# Reading a minibinder's interface with RimM

The target is ribosome maturation factor RimM from Rubrobacter xylanophilus.

Target sequence: MGELADPVVIGTITAPHGVRGTVRVRPAGEGRHLREGLSPLVGGRRRRILRARRTPKGFLVDLEGVPDRFRAAELRGEDLLLDRSELDAPEEDEFYVADLVGLEAVDERGGALGEVIETFPTPAHEVLVVRGEGGLLYVPFTREHVPEVDPRAGRAVVRPPEE

Starting binder: GNRNRKLKIVMPEPEKGIYEFRLKNGKIIYLTKREQMRAVRKGIEAFKLYRKDPEAAEELKEEILKELNPVERDFFLEYYEYLKENL

A model of the two together, with the target as the first chain:
């Protein structure tokens, strides 16, 4: 049953795709919440997103419990819903150092800040060292200072700390 | 560092932007976020020089100590030793 306190549509299923149950989803906004690991309400049932990828026409999404085209077709027109409180939940909170070193660091506007070249532990948090044009930036590995990490894209969004 | 090590992104930050840190001697110090990061940055800088030229790193350490306030200094000294011992 739709038991969300404050439901928000994160996308709408427009068509089946292929024969293995993938659905095409028109994202709400940029599609930020169409990603692996979230469990939106779809047709009144929570369904974990097993895989999601962006295409020029929207997103292709694999949903738990949707193993073939017939099950996918039954979901045509259904919204994917999350509670508003789920929109700010952390996605993934652990990363191997090997997956962080080499990432391009960009600011929130997409401007290049440099490359992550190493990490250091501290008692409070990890620190990423970013080599940029003007020298080294030392970035606390926290959601405030690293709001997004995307190893597949080879990029992390960074908010440098105040001096 | 160990590239197989997993790093955890911290969330949330300390509520008032104040970090509590217990030194090895039992003293508790309180640093603002700015103070903590300044000490961290200086510790890493000194450590990276230490890896190449320990004598130059000791000279840099003395200059750093002149720039830091008392809590930054306490944190920096312990952190710099930690880096040398563990990395």
């Amino acid at each position: 049953m739709g038991e969300l306190a404050d439901p928000v549509v994160i996308g709408t299923i427009t068509a089946p795709h292929g024969v293995r149950g993938t659905v095409r989803v028109r994202p709400a906004g940029e599609g930020r919440h169409l990603r692996e690991g979230l469990s939106p309400l779809v047709g009144g049932r929570r369904r974990r997103i097993l895989r999601a990828r962006r295409t020029p026409k929207g997103f292709l999404v694999d949903l738990e419990g949707v193993p073939d085209r017939f099950r996918a077709a039954e979901l045509r027109g259904e919204d994917l819903l999350l509670d508003r409180s789920e929109l700010d939940a952390p996605e993934e909170d652990e990363f191997y150092v090997a997956d962080l070193v080499g990432l391009e660091a960009v600011d929130e506007r997409g401007g290049a800040l440099g490359e992550v070249i190493e990490t250091f532990p501290t008692p409070a948090h990890e620190v990423l060292v970013v080599r940029g044009e003007g020298g080294l930036l030392y970035v606390p590995f926290t959601r405030e200072h690293v709001p997004e990490v995307d190893p597949r894209a080879g990029r992390a969004v960074v908010r440098p700390p105040e001096e | 560092g160990n590239r197989n090590r997993k790093l955890k992104i911290v969330m949330p930050e300390p509520e008032k932007g104040i970090y509590e840190f217990r030194l090895k001697n039992g003293k508790i110090i309180y640093l603002t976020k700015r103070e903590q990061m300044r000490a961290v940055r200086k510790g890493i800088e000194a450590f990276k020089l230490y890896r190449k030229d320990p004598e130059a790193a000791e000279e840099l350490k003395e200059e750093i100590l002149k720039e830091l306030n008392p809590v930054e200094r306490d944190f920096f000294l312990e952190y710099y030793e930690y880096l040398k011992e563990n990395l």

Every structure and binding outcome here is computed, and none has been measured.

## The binder's first strand and neighboring loops

What happens when the binder takes Leu7 to Pro, just before its first strand, with Phe47 to Ile and Leu83 to Phe in its helices?

Predicted binding is greatly reduced, and the starting design remains the incumbent. Leu7 makes a backbone hydrogen bond with target Phe95 and nestles among target Val97, Leu100 and Phe141, while Phe47 rests on target Phe120. The candidate has no reliably placed complex. Proline lacks a backbone NH and could disrupt strand pairing, but any of the three substitutions may contribute.

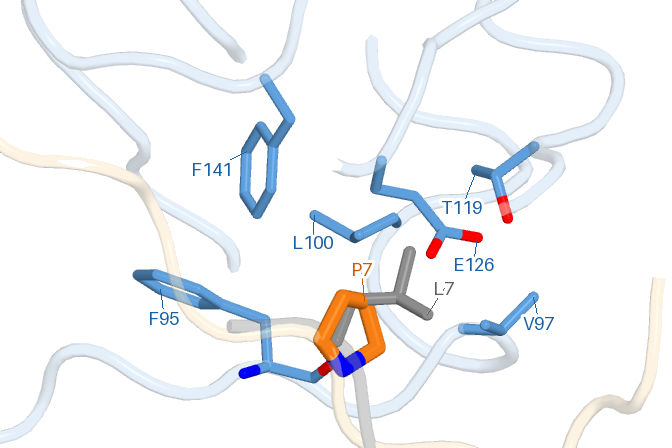
Leu7 to Pro near target Phe95, Val97 and Phe141, with the old side chain gray, the new orange and target residues blue. Each close-up shows one of several predicted models, with close polar atoms joined by dashes; the description keeps to bonds found in a majority of the models.

How does the binder fare with Lys8 to Tyr in that strand, plus Pro14 to Ser and Glu15 to Gln in the following loop?

The modelled interface improves, and this candidate becomes the incumbent. Where Lys8 lies against target Asp93 and Glu94, Tyr8 spreads across Gly29, Arg32, Glu94 and Tyr96. The two loop positions, previously unengaged, now reach the target: Ser14 grazes it, and Gln15 hydrogen bonds to its His125 and His145.

The strand pairing also slides by two residues, so binder Leu7, Ile9 and Met11 pair with target Val97, Phe95 and Asp93. The broad aromatic ring may favor this register, although no substitution is isolated.

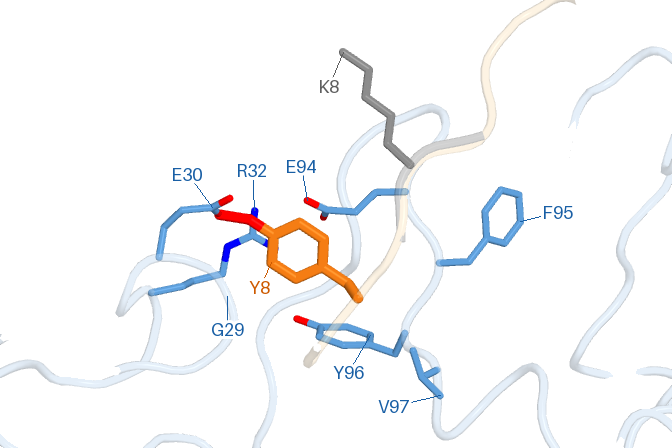
Lys8 to Tyr near target Gly29, Arg32, Glu94 and Tyr96, with the old binder overlaid on the new pose.

What follows from Gln15 to Ser together with Ile44 to Leu in the first helix?

Predicted binding is essentially unchanged, so the incumbent stays. The shorter Ser15 gives up glutamine's hydrogen bonds, while Leu44 covers target Phe120, Val127 and Tyr138 just as isoleucine does. The loop's hydrogen bonds appear dispensable.

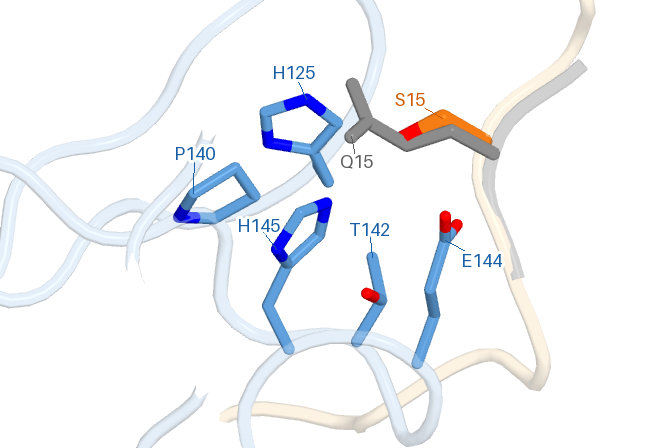
Gln15 to Ser beside target His125, Thr142 and Glu144.

And if Gln15 to Asp comes with Asn4 to Tyr in the N-terminal loop?

The modelled interface holds level, and neither is kept. Asp15 trades the bonds to the target histidines for one to Thr142, but sits near the like charge of target Glu144. Binder position 4 only skims the target with either residue. Position 15 seems to accept several polar side chains.

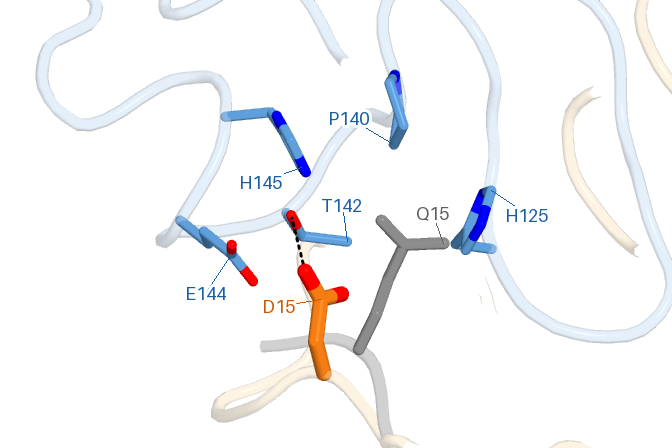
Gln15 to Asp near target His125, Thr142 and Glu144.

What does Met11 to Leu, just past the strand, do alone?

Predicted binding is reduced, and the incumbent stands. Met11 pairs with the backbone of target Asp93 and lies against Phe95, Phe141, Thr142 and Arg143. Leu11 retains only Arg143, and in the shifted pose binder Leu7 loses its bond to target Val97. In this sequence context, flexible methionine may hold the register better than branched leucine.

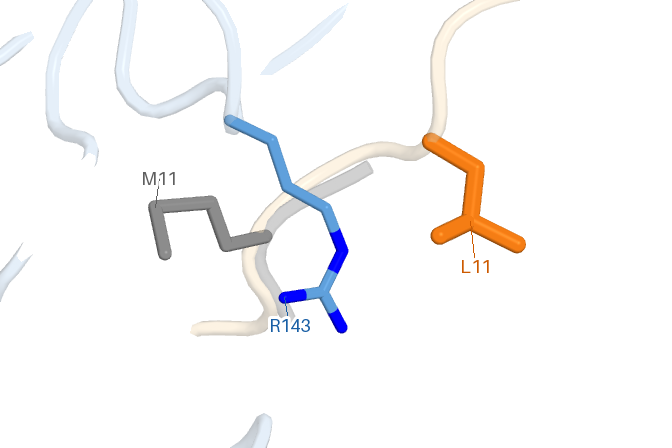
Met11 to Leu beside target Arg143, with the old binder overlaid on the new pose.

## The helical face and the strand edge

What is the effect of Arg5 to Val in the N-terminal loop with Tyr79 to Lys in the third helix?

The modelled interface deteriorates severely, with no dependable pose, and the candidate is dropped. Arg5 hardly reaches the target in the incumbent. Tyr79, however, lies along target Pro121, Thr122 and Pro123 and hydrogen bonds to the Pro121 backbone. Replacing that ring with a flexible, charged chain is the likelier cause.

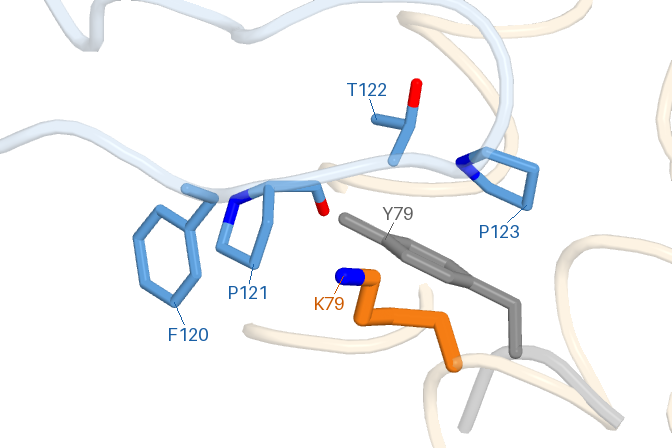
Tyr79 to Lys near target Phe120 through Pro123, with the candidate overlaid on the earlier pose.

How do Lys6 to Leu in the N-terminal loop and the helical substitutions Arg34 to Asn and Phe75 to Trp combine?

Predicted binding stays about the same, and none is adopted. Salt bridges from Lys6 to target Glu126 and from Arg34 to target Glu163 disappear. As the pose shifts, Leu6 settles on target Glu94 and Tyr96, and binder Arg3 gains a backbone bond to target Ala98, perhaps compensating. Trp75 keeps phenylalanine's contact with target Pro123.

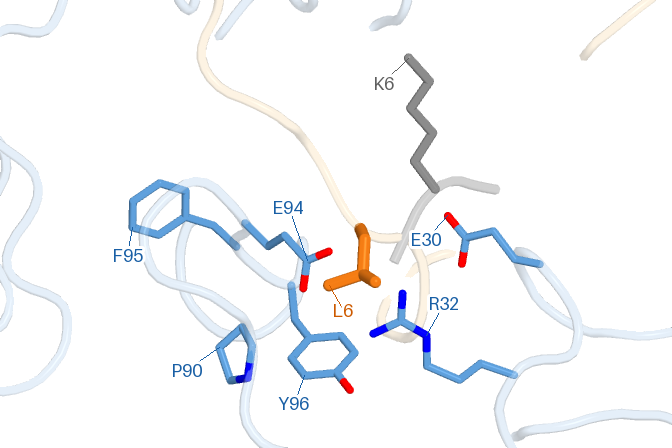
Lys6 to Leu near target Glu94 and Tyr96, with the old binder overlaid on the new pose.

What comes of Tyr8 to Lys and Gln15 to Glu, both reversions, with Arg38 to Lys in the first helix?

Predicted binding is sharply reduced, leaving the incumbent in place. Lys8 exchanges tyrosine's broad footprint for target Asp93 and Glu94, Glu15 disengages, and position 38 has no lasting contact either way. Binder Arg5 replaces Leu7 opposite target Val97, as in the starting register. Since position 15 tolerates serine and aspartate, losing Tyr8 is the leading suspect.

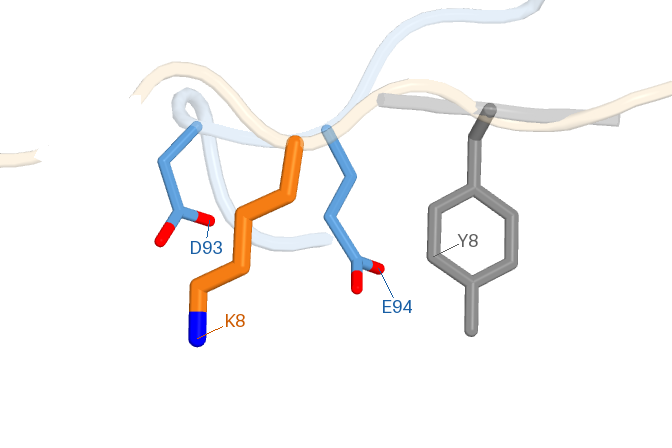
Tyr8 to Lys beside target Asp93 and Glu94, with the old binder overlaid on the new pose.

What does adding a hydroxyl, Phe75 to Tyr, do in the third helix?

The modelled interface is about as good as before, and Phe75 stays. Phenylalanine rests on target Pro123, whereas tyrosine only brushes it and Thr122. Binder Leu83 gains contact with target Pro121 while Gln15 loses hydrogen bonds. The choice of aromatic ring here seems to matter little.

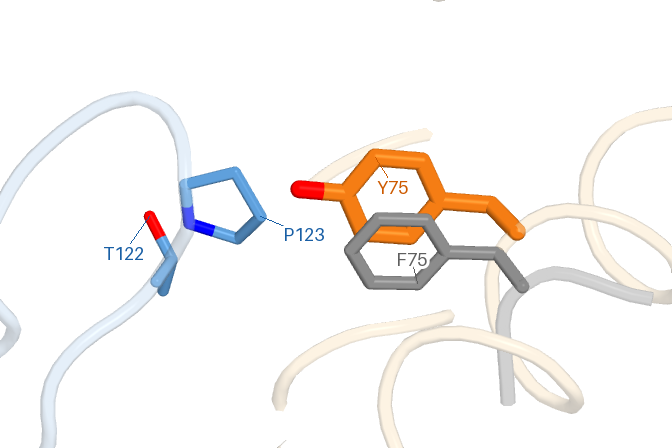
Phe75 to Tyr beside target Thr122 and Pro123.

Where do Lys6 to Val and Glu13 to Asp, on either side of the strand, lead when joined by Lys33 to Arg in the first helix?

Predicted binding is effectively unchanged, so the incumbent continues. Val6 loses the salt bridge to target Glu126, and Asp13 releases target Arg143 and Glu144. In the shifted pose, Arg33 trades a salt bridge with target Glu144 for a hydrogen bond to His125 and contact with Pro140 and His145. These charge pairs appear replaceable.

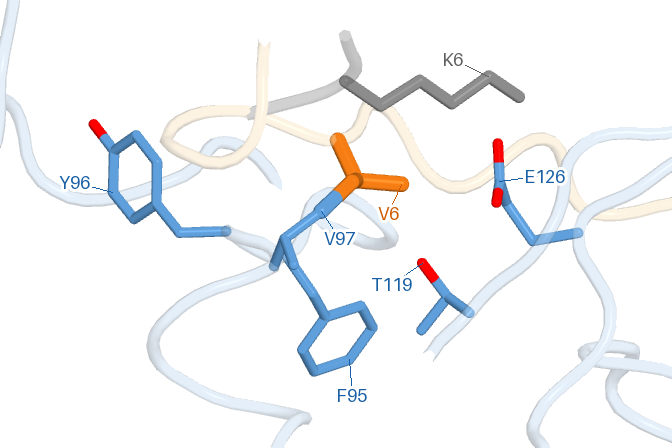
Lys6 to Val near target Phe95, Tyr96 and Glu126, with the old binder overlaid on the new pose.

How does the helical face respond to Arg34 to His and Tyr79 to Ile?

The modelled interface deteriorates, and both are discarded. His34 loses the salt bridge to target Glu163. Ile79 keeps target Thr122 but loses Pro121 and Pro123, and the pose moves. Because an earlier candidate gives up Arg34 without net cost, position 79 is probably responsible, suggesting that hydrophobicity alone cannot replace tyrosine's ring and hydroxyl.

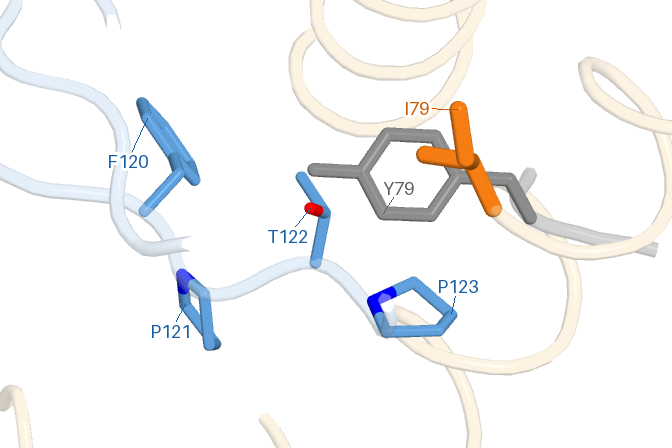
Tyr79 to Ile beside target Pro121, Thr122 and Pro123.

What results from Arg5 to Tyr in the N-terminal loop, Ile9 to Lys in the strand and Met37 to Arg in the first helix?

Predicted binding is drastically reduced, and the candidate, which finds no convincing pose, is set aside. In the incumbent, Arg5 is peripheral, but Ile9 sits against target Leu100, Glu126 and Phe141, and Met37 covers target Tyr138 and Pro140. Burying a charge at either largely nonpolar site is plausibly costly, though the effects cannot be separated.

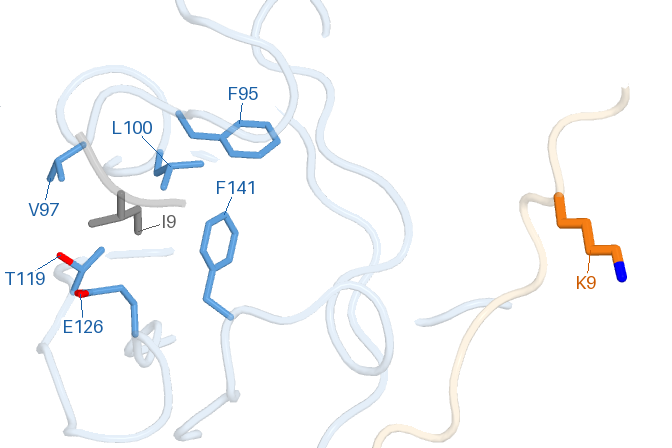
Ile9 to Lys near target Phe95, Leu100 and Phe141, with the candidate overlaid on the earlier pose.

What about Gln36 to Tyr, alone in the first helix?

The modelled interface comes out about even, and Gln36 remains. Tyrosine preserves the hydrogen bond to target His125, leans on that residue and adds a bond to target Thr122. Meanwhile binder Gln15 loses its own bond to His125, so gains and losses may cancel.

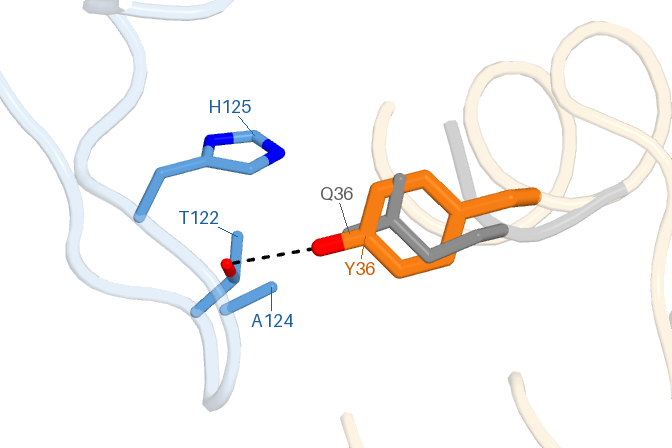
Gln36 to Tyr near target Thr122, Ala124 and His125.

## The end of the strand and the loops beyond

How do the loop substitutions Met11 to Val and Gln15 to Trp turn out?

The modelled interface deteriorates greatly, and the incumbent is retained. Val11 merely grazes target Arg143 in place of methionine's broad contact, and Trp15 finds no stable partner to replace the target histidines. Binder Arg5 again displaces Leu7 opposite target Val97. Valine may be too short to anchor the strand, although bulky tryptophan could also contribute.

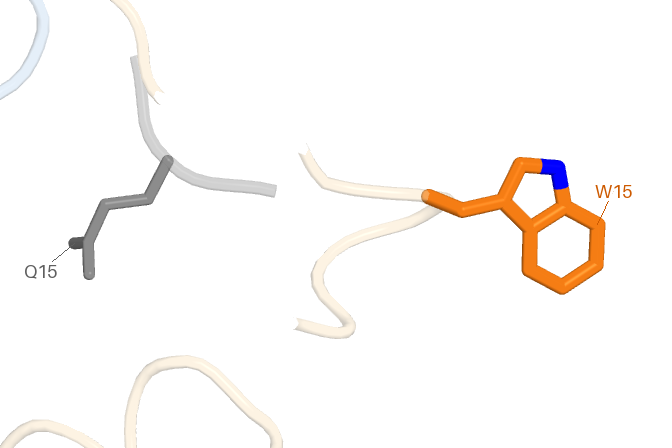
Gln15 to Trp, with the old binder overlaid on the new pose and no target residue near enough to draw.

What happens when Val10 to Arg, at the strand's end, accompanies Met11 to Leu?

Predicted binding is improved, and both substitutions enter the incumbent. Val10 simply rests against target Asp93, whereas Arg10 forms a salt bridge with target Glu94 despite the nearby positive charge of target Arg32. Leu11 now keeps methionine's backbone bond to target Asp93 and its contacts with Phe95, Phe141, Thr142 and Arg143. Since leucine alone is unfavorable, Arg10 makes the difference, perhaps by holding the strand where leucine fits.

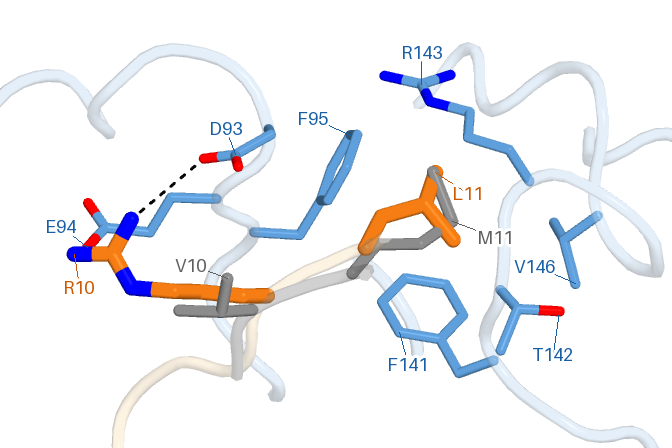
Val10 to Arg and Met11 to Leu near target Asp93, Glu94, Phe141 and Arg143.

How does Asn25 to Ser, in a loop after the second strand, compare?

Predicted binding is practically unchanged, and Asn25 is kept. Neither side chain makes lasting contact with the target, which fits the neutral result.

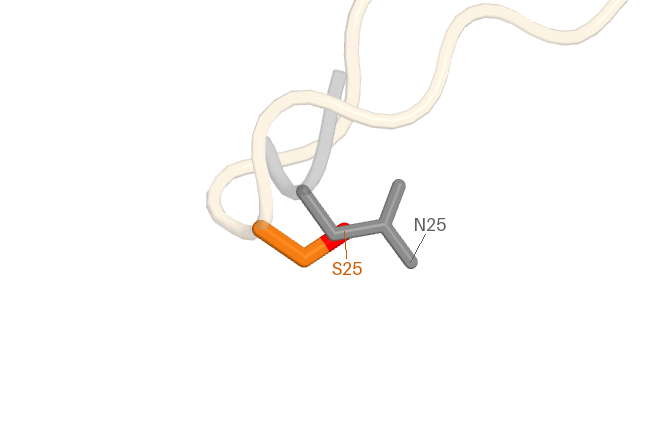
Asn25 to Ser, with no target residue near enough to draw.

What does Pro12 to Ala do in the loop following the first strand?

The modelled interface improves, and Ala12 is carried forward. Proline touches target Thr142 and makes a backbone bond with Arg143. Alanine keeps that bond and adds one with target Phe141, probably through the backbone NH that proline lacks. Binder Glu13 also gains a salt bridge with target Arg143, although Leu11 loses contact with target Phe95.

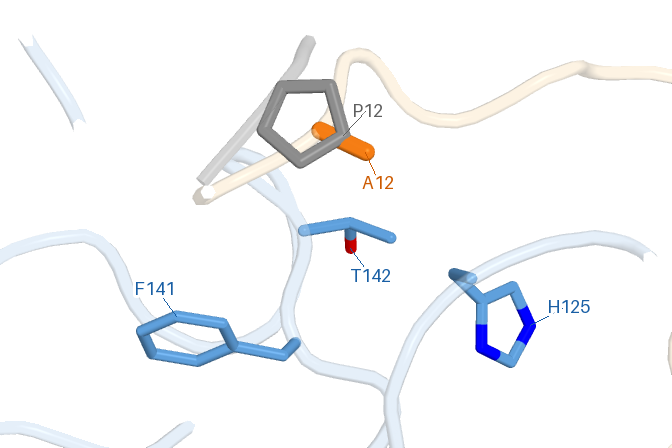
Pro12 to Ala beside target His125, Phe141 and Thr142.

## The whole interface

The best design carries Lys8 to Tyr, Val10 to Arg, Met11 to Leu, Pro12 to Ala, Pro14 to Ser and Glu15 to Gln. Its predicted binding is greatly improved over the start, and its interface is modelled with confidence.

Final binder: GNRNRKLYIRLAESQKGIYEFRLKNGKIIYLTKREQMRAVRKGIEAFKLYRKDPEAAEELKEEILKELNPVERDFFLEYYEYLKENL

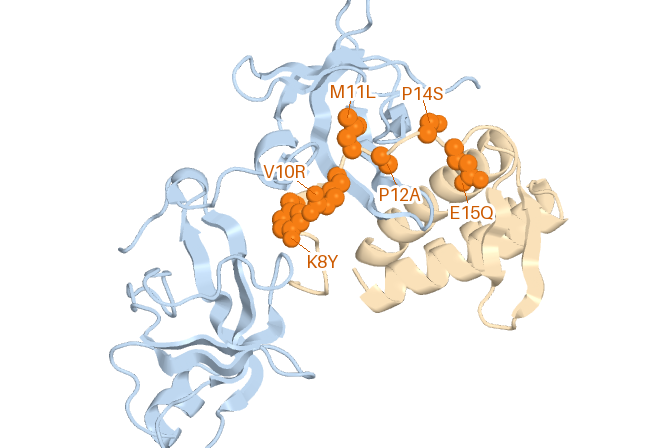
The final complex, with the target pale blue, the binder pale orange and side chains that differ from the start as orange spheres.

The predictions favor a binder strand that pairs through positions 7, 9 and 11 with target Val97, Phe95 and Asp93. Its side chains alternate in role. Nonpolar Ile9 and Leu11 meet the surface around target Phe141, while aromatic Tyr8 covers target Arg32 and Tyr96, and positive Arg10 reaches target Glu91 and Glu94. Leucine at 11 is favored only alongside Arg10, and position 12 appears to benefit from a free backbone NH.

On the helical face, the favored designs keep binder Tyr79 and an aromatic residue at 75 against target Pro123, with nonpolar Met37, Ile44 and Phe47 over the patch formed by target Phe120, Tyr138 and Pro140. Individual salt bridges from binder positions 6, 13, 33 and 34 look negotiable, as do the hydrogen bonds of Gln15.

The predictions argue against proline at binder position 7, lysine at 8, positive charge at 9 or 37, valine at 11, and lysine or isoleucine at 79. Each of these warnings is inferred from candidates carrying several substitutions at once.